User: The target is an AAA family ATPase from Bacillota.

Target sequence: MELHLLCGIPGCGKSTLAQSLTGYIISTDQFRKFLWGDENVCKHDKLIFRIVETLTEYMLSIKQNVIIDATNITPKSRKRFIDIAKMHNAKVTVHWINCPVDKAIEQNSKRDRHVPLVVIRSMSKSLQPPSVEEGIDVIRVYNSDLGMESVIE

Starting binder: DEKEELREILEKILEILVAMVLEMDPNGEVKNPEKFKKLHKKFNELQPYLDKIDELLDEDDDDDDDDYYS

A model of the two together, with the target as the first chain:
Amino acid sequence: MELHLLCGIPGCGKSTLAQSLTGYIISTDQFRKFLWGDENVCKHDKLIFRIVETLTEYMLSIKQNVIIDATNITPKSRKRFIDIAKMHNAKVTVHWINCPVDKAIEQNSKRDRHVPLVVIRSMSKSLQPPSVEEGIDVIRVYNSDLGMESVIE
Amino acid sequence: DEKEELREILEKILEILVAMVLEMDPNGEVKNPEKFKKLHKKFNELQPYLDKIDELLDEDDDDDDDDYYS
């Protein structure tokens, strides 16, 4: 079974790409909608991520493919899921959408989930490209139109 | 002690919420509405602890985070 980690700033098309993959989609925004009635309500976010990790572990334990639909822009955030995947002998693929910040801002303004512009810009500056040294088996890099540009193994 | 009690409450919250999510299909419909309602009631009883759980989790991981969004 596989663990798919999406990687990219808000508005880059992560949720659209997730729909093209095979597996159980775990979306942090959908948990906010589920728990708080509104995906734009950002509270108790560390609890949200503990739920995501717990559900990921459960799904891998029953040999279900998992797709993590979250920004995952730093090695620390990715390590949480990579460690879980290794415990379950799951293959890790990171799907990095290398989207220009201005295009992500434009696309974000057109969707129901609104992330503040300052957050999108901050995440763009903080994003650290995924690397196979993190324990990732495959890195797929996509352009802002979701065309696949490269594969790193 | 208080931290140990909060960690037990956290584990209970995680079990309840994962069980609730697993009762939902991809369309957002609930498989067993009575089971879901009971789980939701149990979660509501634990909501007063969420601020303390935030503090507990902040102490465990003082260095993030950037992954609040899809």

Model: All structures and binding effects discussed here are computed, not measured.

User: True or false: with Ser70 to Asn, the binder no longer binds as well as the starting design.

Model: False; it is predicted to bind just as well. Ser70, the binder's last residue, hydrogen bonds with the target's Lys14, Ser27, Asp29, Asp69 and Arg111. Asn only grazes the area, so those bonds seem dispensable. The starting design remains the reference, the best so far.

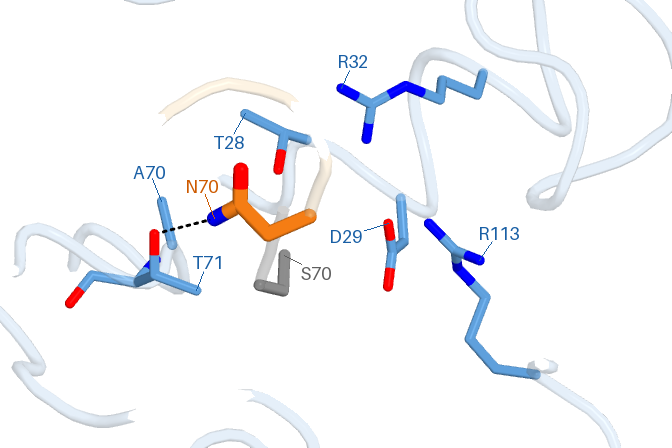
Ser70 to Asn near target Thr28, Asp29, Arg32 and Thr71, with the old binder overlaid on the new pose, the old side chain gray, the new one orange and target residues blue. Only one of the repeated predictions is pictured each time, with dashes for its possible hydrogen bonds; only those that persist from model to model count as bonds in the text.

User: Rate Asp67 to Thr: helps, hurts, or neutral?

Model: Neutral, by prediction. Asp67, in the binder's acidic tail, hydrogen bonds to the target's Thr71 and Ser77 and the backbone of Asn72 and Ile73. Thr makes no lasting contact, again suggesting that the tail's polar bonds add little.

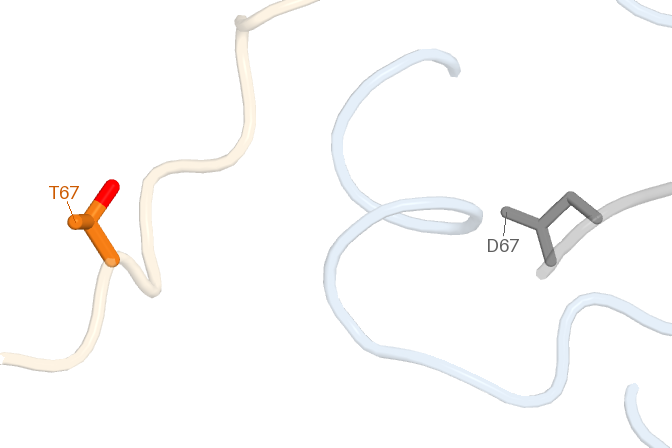
Asp67 to Thr, with the old binder overlaid on the new pose and no target residue close enough to draw.

User: Which direction does binding move with Leu17 to Ala?

Model: Upward, in the prediction. Leu17, in the binder's first helix, rests against the target's Leu35 and Ile51. Ala keeps only Ile51, while the binder's neighboring Val18 gains target Leu55. The smaller side chain may let the helix settle more snugly. This variant becomes the reference.

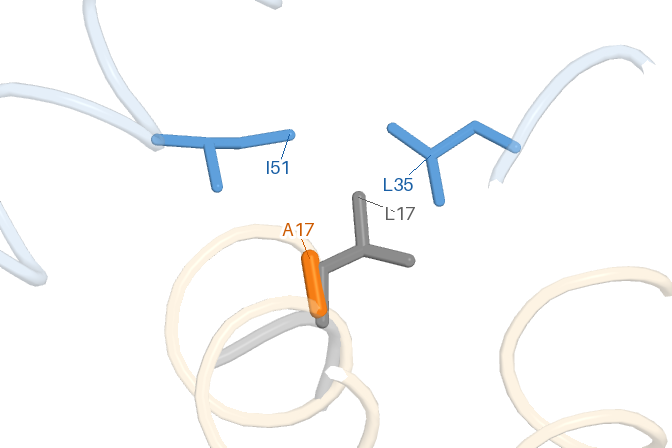
Leu17 to Ala beside target Leu35 and Ile51.

User: Should I expect Val30 to Ile to boost binding?

Model: No, expect no change. Neither side chain at this binder loop position holds a contact with the target, so the extra carbon has no evident partner.

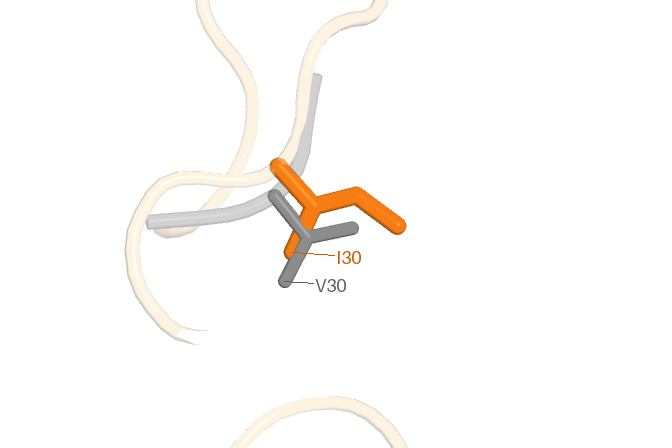
Val30 to Ile, with no target residue close enough to draw.

User: Assuming the Asp67 to Tyr variant were built, would it beat the reference?

Model: Probably not; they are predicted to be even. Asp's network with the target's Thr71, Asn72, Ile73 and Ser77 shrinks to a backbone hydrogen bond to Thr71. As with Thr, losing the acid seems to cost little.

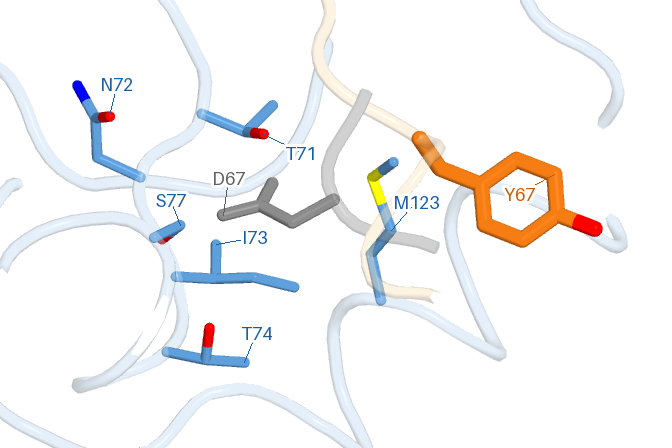
Asp67 to Tyr near target Thr71, Asn72, Ile73 and Ser77.

User: If we introduced Ala17 to Leu, Leu50 to Val and Ser70 to Asp, should we expect improvement?

Model: No, expect a large decline. Leu17 regains target Leu35 but undoes the earlier beneficial substitution. In the binder's second helix, Leu50 lies against the target's Trp36 and His44; the shorter Val trades Trp36 for Leu47. Asp70 adds hydrogen bonds but brings its negative charge close to the target's Asp29 and Asp69. Any of these could contribute.

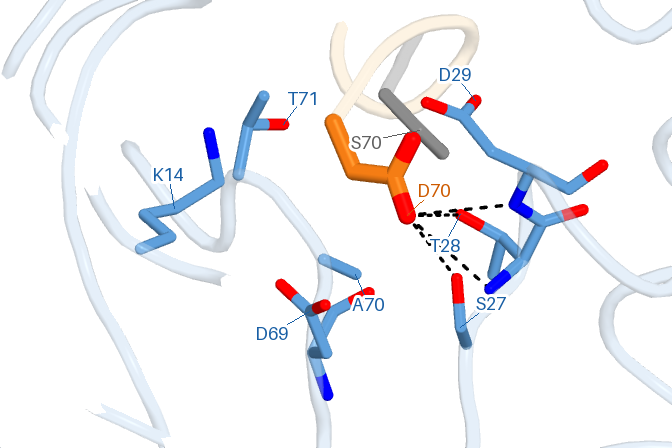
Ser70 to Asp among target Lys14, Ser27, Thr28, Asp29 and Asp69.

User: True or false: with Leu50 to Ser, Asp54 to Glu and Asp58 to Asn, the binder falls short of the reference.

Model: True, it is predicted to bind less well. All three sit in the second helix. Ser50 loses target Trp36, Glu54 swaps a hydrogen bond to target His44 for bonds to the nearby backbone, and the uncharged Asn58 gives up the salt bridge with target Lys46. Lost hydrophobic packing and lost charge pairing are both plausible causes.

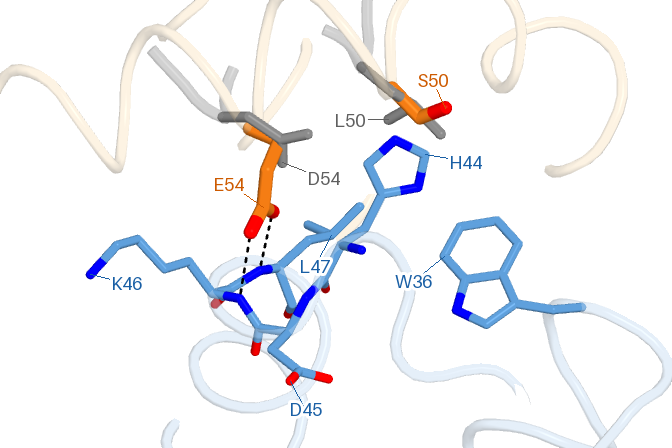
Asp54 to Glu and Leu50 to Ser near target Trp36, His44, Asp45, Lys46 and Leu47.

User: Rate Met24 to Leu, Asp61 to Glu and Tyr69 to Asn together: helps, hurts, or neutral?

Model: The prediction is neutral. Leu24, just past the first helix, keeps Met's contact with target Phe34. In the tail, Glu61 exchanges a salt bridge with target Lys76 for a backbone bond to Lys46. Asn69 leaves Tyr's hydrophobic site, formed by the target's Cys42, Val115, Val119 and Met123, for its Asp29 and Asp69. The tail appears to tolerate different arrangements.

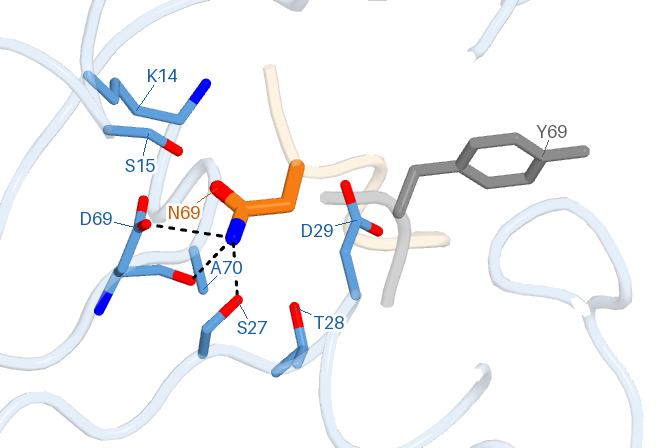
Tyr69 to Asn near target Lys14, Thr28, Asp29 and Asp69, with the old binder overlaid on the new pose.

User: Which way does binding move with Gln47 to Glu?

Model: Nowhere; predicted binding stays flat. This second-helix position has no persistent target contact with either residue, so the new charge apparently goes unused.

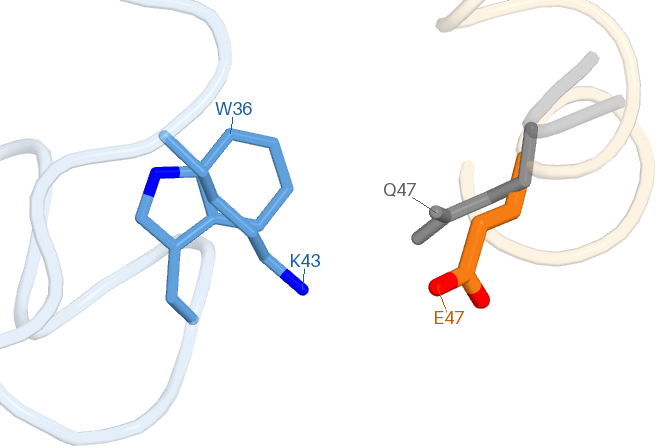
Gln47 to Glu with target Trp36 and Lys43.

User: Should I expect a boost from Gln47 to Val, Asp51 to Asn and Tyr69 to Trp?

Model: No, expect about the same binding. Val47 stays clear of the target, and Asn51, also in the second helix, only brushes target His44, as Asp does. Trp69 keeps Tyr's partners and adds the target's Arg113 and Pro116, but the broader contact brings the variant no evident benefit.

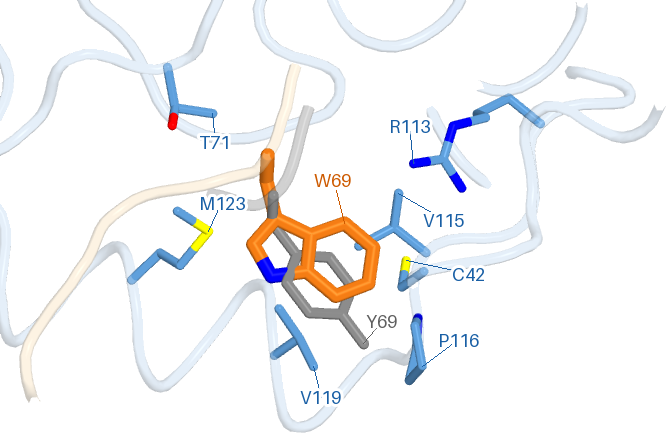
Tyr69 to Trp among target Cys42, Arg113, Val115, Pro116, Val119 and Met123.

User: Would a variant with Met20 to Val, Leu50 to Val and Tyr69 to Arg beat the reference?

Model: Probably not; it is predicted to fall far short. Val20, in the first helix, loses Met's contact with target Phe34. Val50 again loses target Trp36, and the charged Arg69 largely leaves Tyr's hydrophobic site. Since an earlier variant vacates that site without penalty, the shortened helix side chains are likelier causes, though neither is isolated.

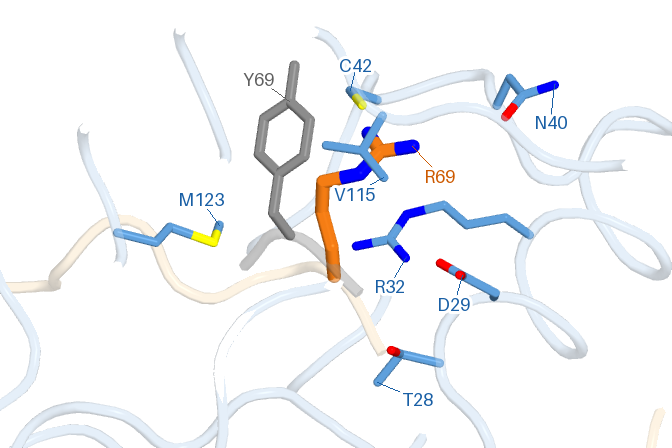
Tyr69 to Arg near target Asp29, Arg32, Cys42, Val115 and Met123.

User: If we introduced Tyr69 to Ile, should the binder improve?

Model: No, expect no meaningful change. Ile keeps the target's Val115 and Met123 and a backbone bond to Thr71, but loses Cys42 and Val119. An aromatic ring seems unnecessary here.

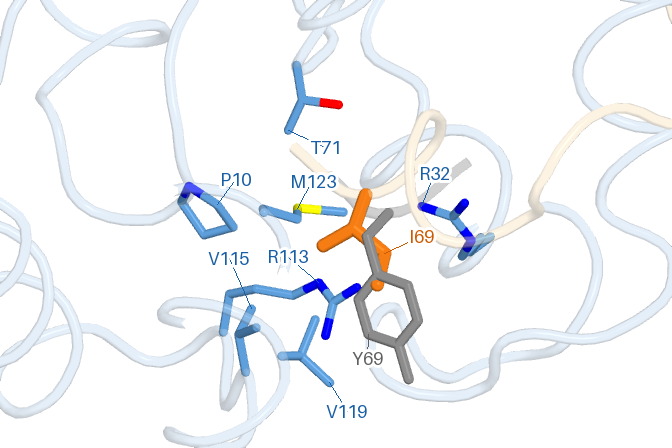
Tyr69 to Ile near target Thr71, Val115, Val119 and Met123.

User: True or false: Met20 to Tyr, Leu22 to Ala and Asp63 to Ser leave the binder weaker than the reference.

Model: True, according to the prediction. Tyr20 keeps target Phe34 and adds Phe31, but the binder's Val21 loses both. Ala22, in the same helix, no longer reaches Leu's partners, the target's Leu55 and Tyr58. In the tail, Ser63 drops a salt bridge with target Lys76. Disrupted hydrophobic packing is a plausible cause, but the substitutions cannot be separated.

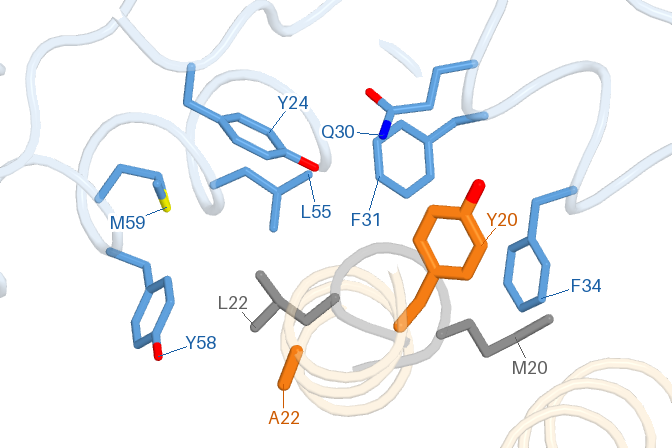
Met20 to Tyr and Leu22 to Ala near target Phe31, Phe34, Leu55 and Tyr58.

User: Rate Ile13 to Glu: helps, hurts, or neutral?

Model: It hurts predicted binding. Both side chains at this first-helix position touch target Leu47. Glu, however, places a charge against a nonpolar partner that cannot replace the water around it, which probably explains the decline.

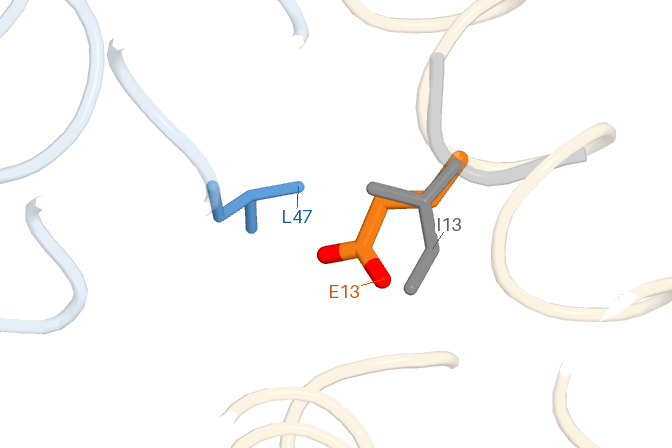
Ile13 to Glu beside target Leu47.

User: Which direction does binding move with Leu50 to Pro?

Model: Sharply downward, in the model. Pro keeps target His44 but loses Trp36, as Val and Ser do. It also lacks the backbone NH that a helix relies on, so distortion may add to the cost. Farther away, the binder's Met20 and Val21 lose target Phe34, and Leu22 loses Tyr58.

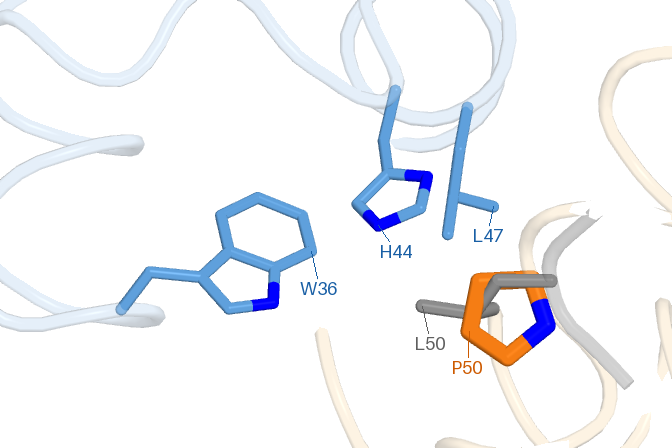
Leu50 to Pro near target Trp36, His44 and Leu47.

User: Should I expect Asn27 to Lys, Gln47 to Glu and Asp66 to Tyr to boost binding?

Model: Yes, a boost is predicted. In the loop between the binder's helices, Asn27 has no stable contact, whereas the longer Lys hydrogen bonds to the backbone of the target's Gln19 and Leu21. In the tail, Asp66 only skims target Met123, while Tyr lies against Lys46. Glu47 still makes no contact and is neutral alone, so the gain probably comes from one or both of the others. All three carry forward, with Ala17, as the new reference.

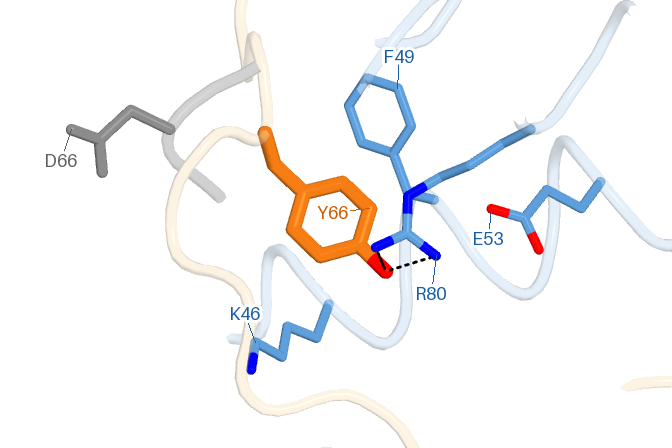
Asp66 to Tyr near target Lys46, Phe49, Glu53 and Arg80, with the old binder overlaid on the new pose.

User: If Ser70 to Asn were built into this reference, would it come out ahead?

Model: Probably not; the prediction has them even. Asn keeps Ser's contacts with the target's Thr28 and Asp29, adds hydrogen bonds with Ser27 and Arg111, and loses others. Either neutral polar residue seems to serve.

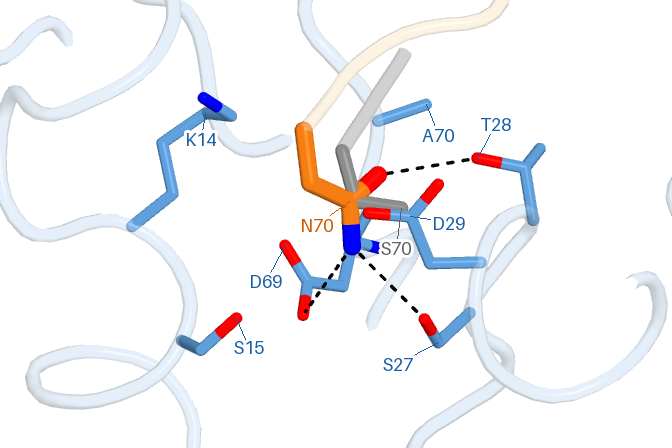
Ser70 to Asn among target Ser27, Thr28, Asp29 and Asp69.

User: If we introduced Val18 to Leu, should we expect improvement?

Model: No, expect a decline. Leu touches the same target residues as Val, Leu55 and Tyr58. But the binder's Leu14 loses target Thr54, and its Pro26 loses both packing with Tyr24 and a backbone bond to Ile25. Despite new contacts with the target's Phe31 and Phe34, the extra bulk may shift the helix and pull the following loop away.

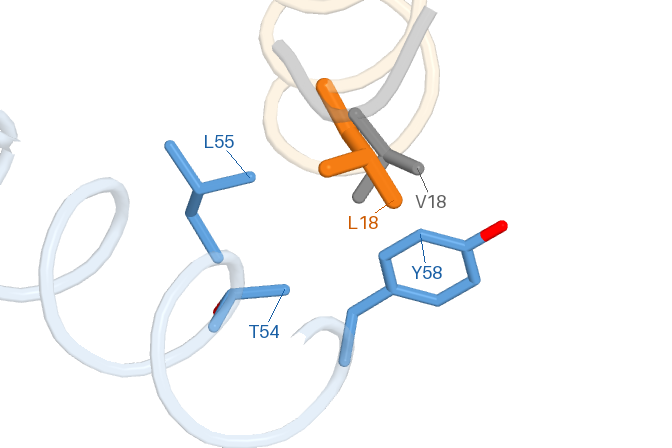
Val18 to Leu beside target Thr54, Leu55 and Tyr58.

User: True or false: with Val30 to Ile, Lys41 to Ala and Ser70 to Asn, the binder no longer matches the reference.

Model: True, weaker binding is predicted. In this reference, Val30 touches target Phe34, and Ile loses that contact. Asn70 loses Ser's hydrogen bond to target Thr28, though that substitution alone is neutral. Position 41, in the second helix, has no steady contact as Lys or Ala. Ile30 may fit the loop poorly now, but the contacts do not settle the cause.

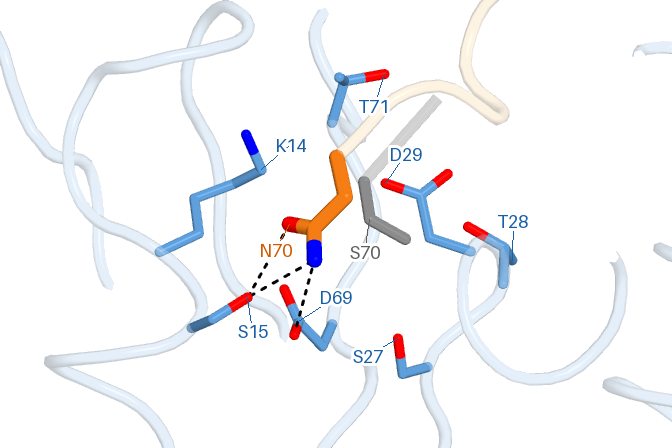
Ser70 to Asn near target Lys14, Ser27, Thr28, Asp29 and Asp69.

User: Which design is best overall?

Model: The one carrying Leu17 to Ala, Asn27 to Lys, Gln47 to Glu and Asp66 to Tyr. It is predicted to bind far better than the starting design, with a confidently modelled interface.

Final binder: DEKEELREILEKILEIAVAMVLEMDPKGEVKNPEKFKKLHKKFNELEPYLDKIDELLDEDDDDDDYDYYS

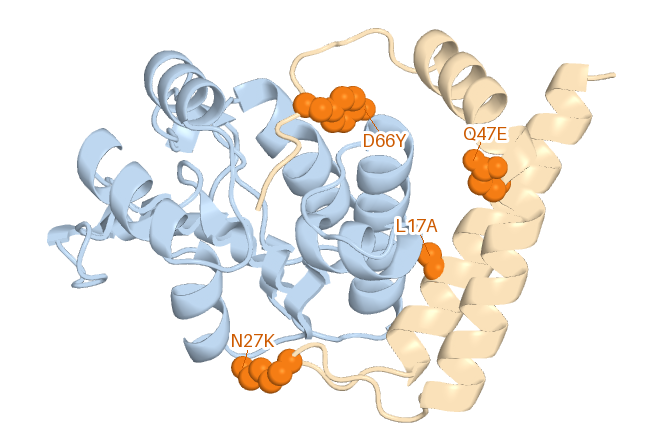
The final complex, with the target pale blue, the binder pale orange and side chains that differ from the start as orange spheres.

User: What does this target want from a binder?

Model: The predictions favor well-sized hydrophobic side chains on the binder's helices. In the first, that means nonpolar Ile13 against target Leu47, small Ala17 against Ile51, and Val18 and Leu22 around Tyr58. In the second, they favor Leu50, which reaches target Trp36 as well as His44. Asp54 and Asp58 are worth keeping for the target's His44 and Lys46, as are Met20 and Val30 near its Leu35 and Phe34, though the declines involving these residues and Leu22 come only from combined substitutions. Lys27, reaching the target's backbone, and Tyr66, against its Lys46, are favored together.

The tail's end is more forgiving, with positions 67, 69 and 70 accepting several side chains despite their many contacts. The predictions argue against a charge at 13, Leu at 17 or 18, and proline at 50, and less directly against short side chains at 50 or an acid at 70, beside the target's own aspartates.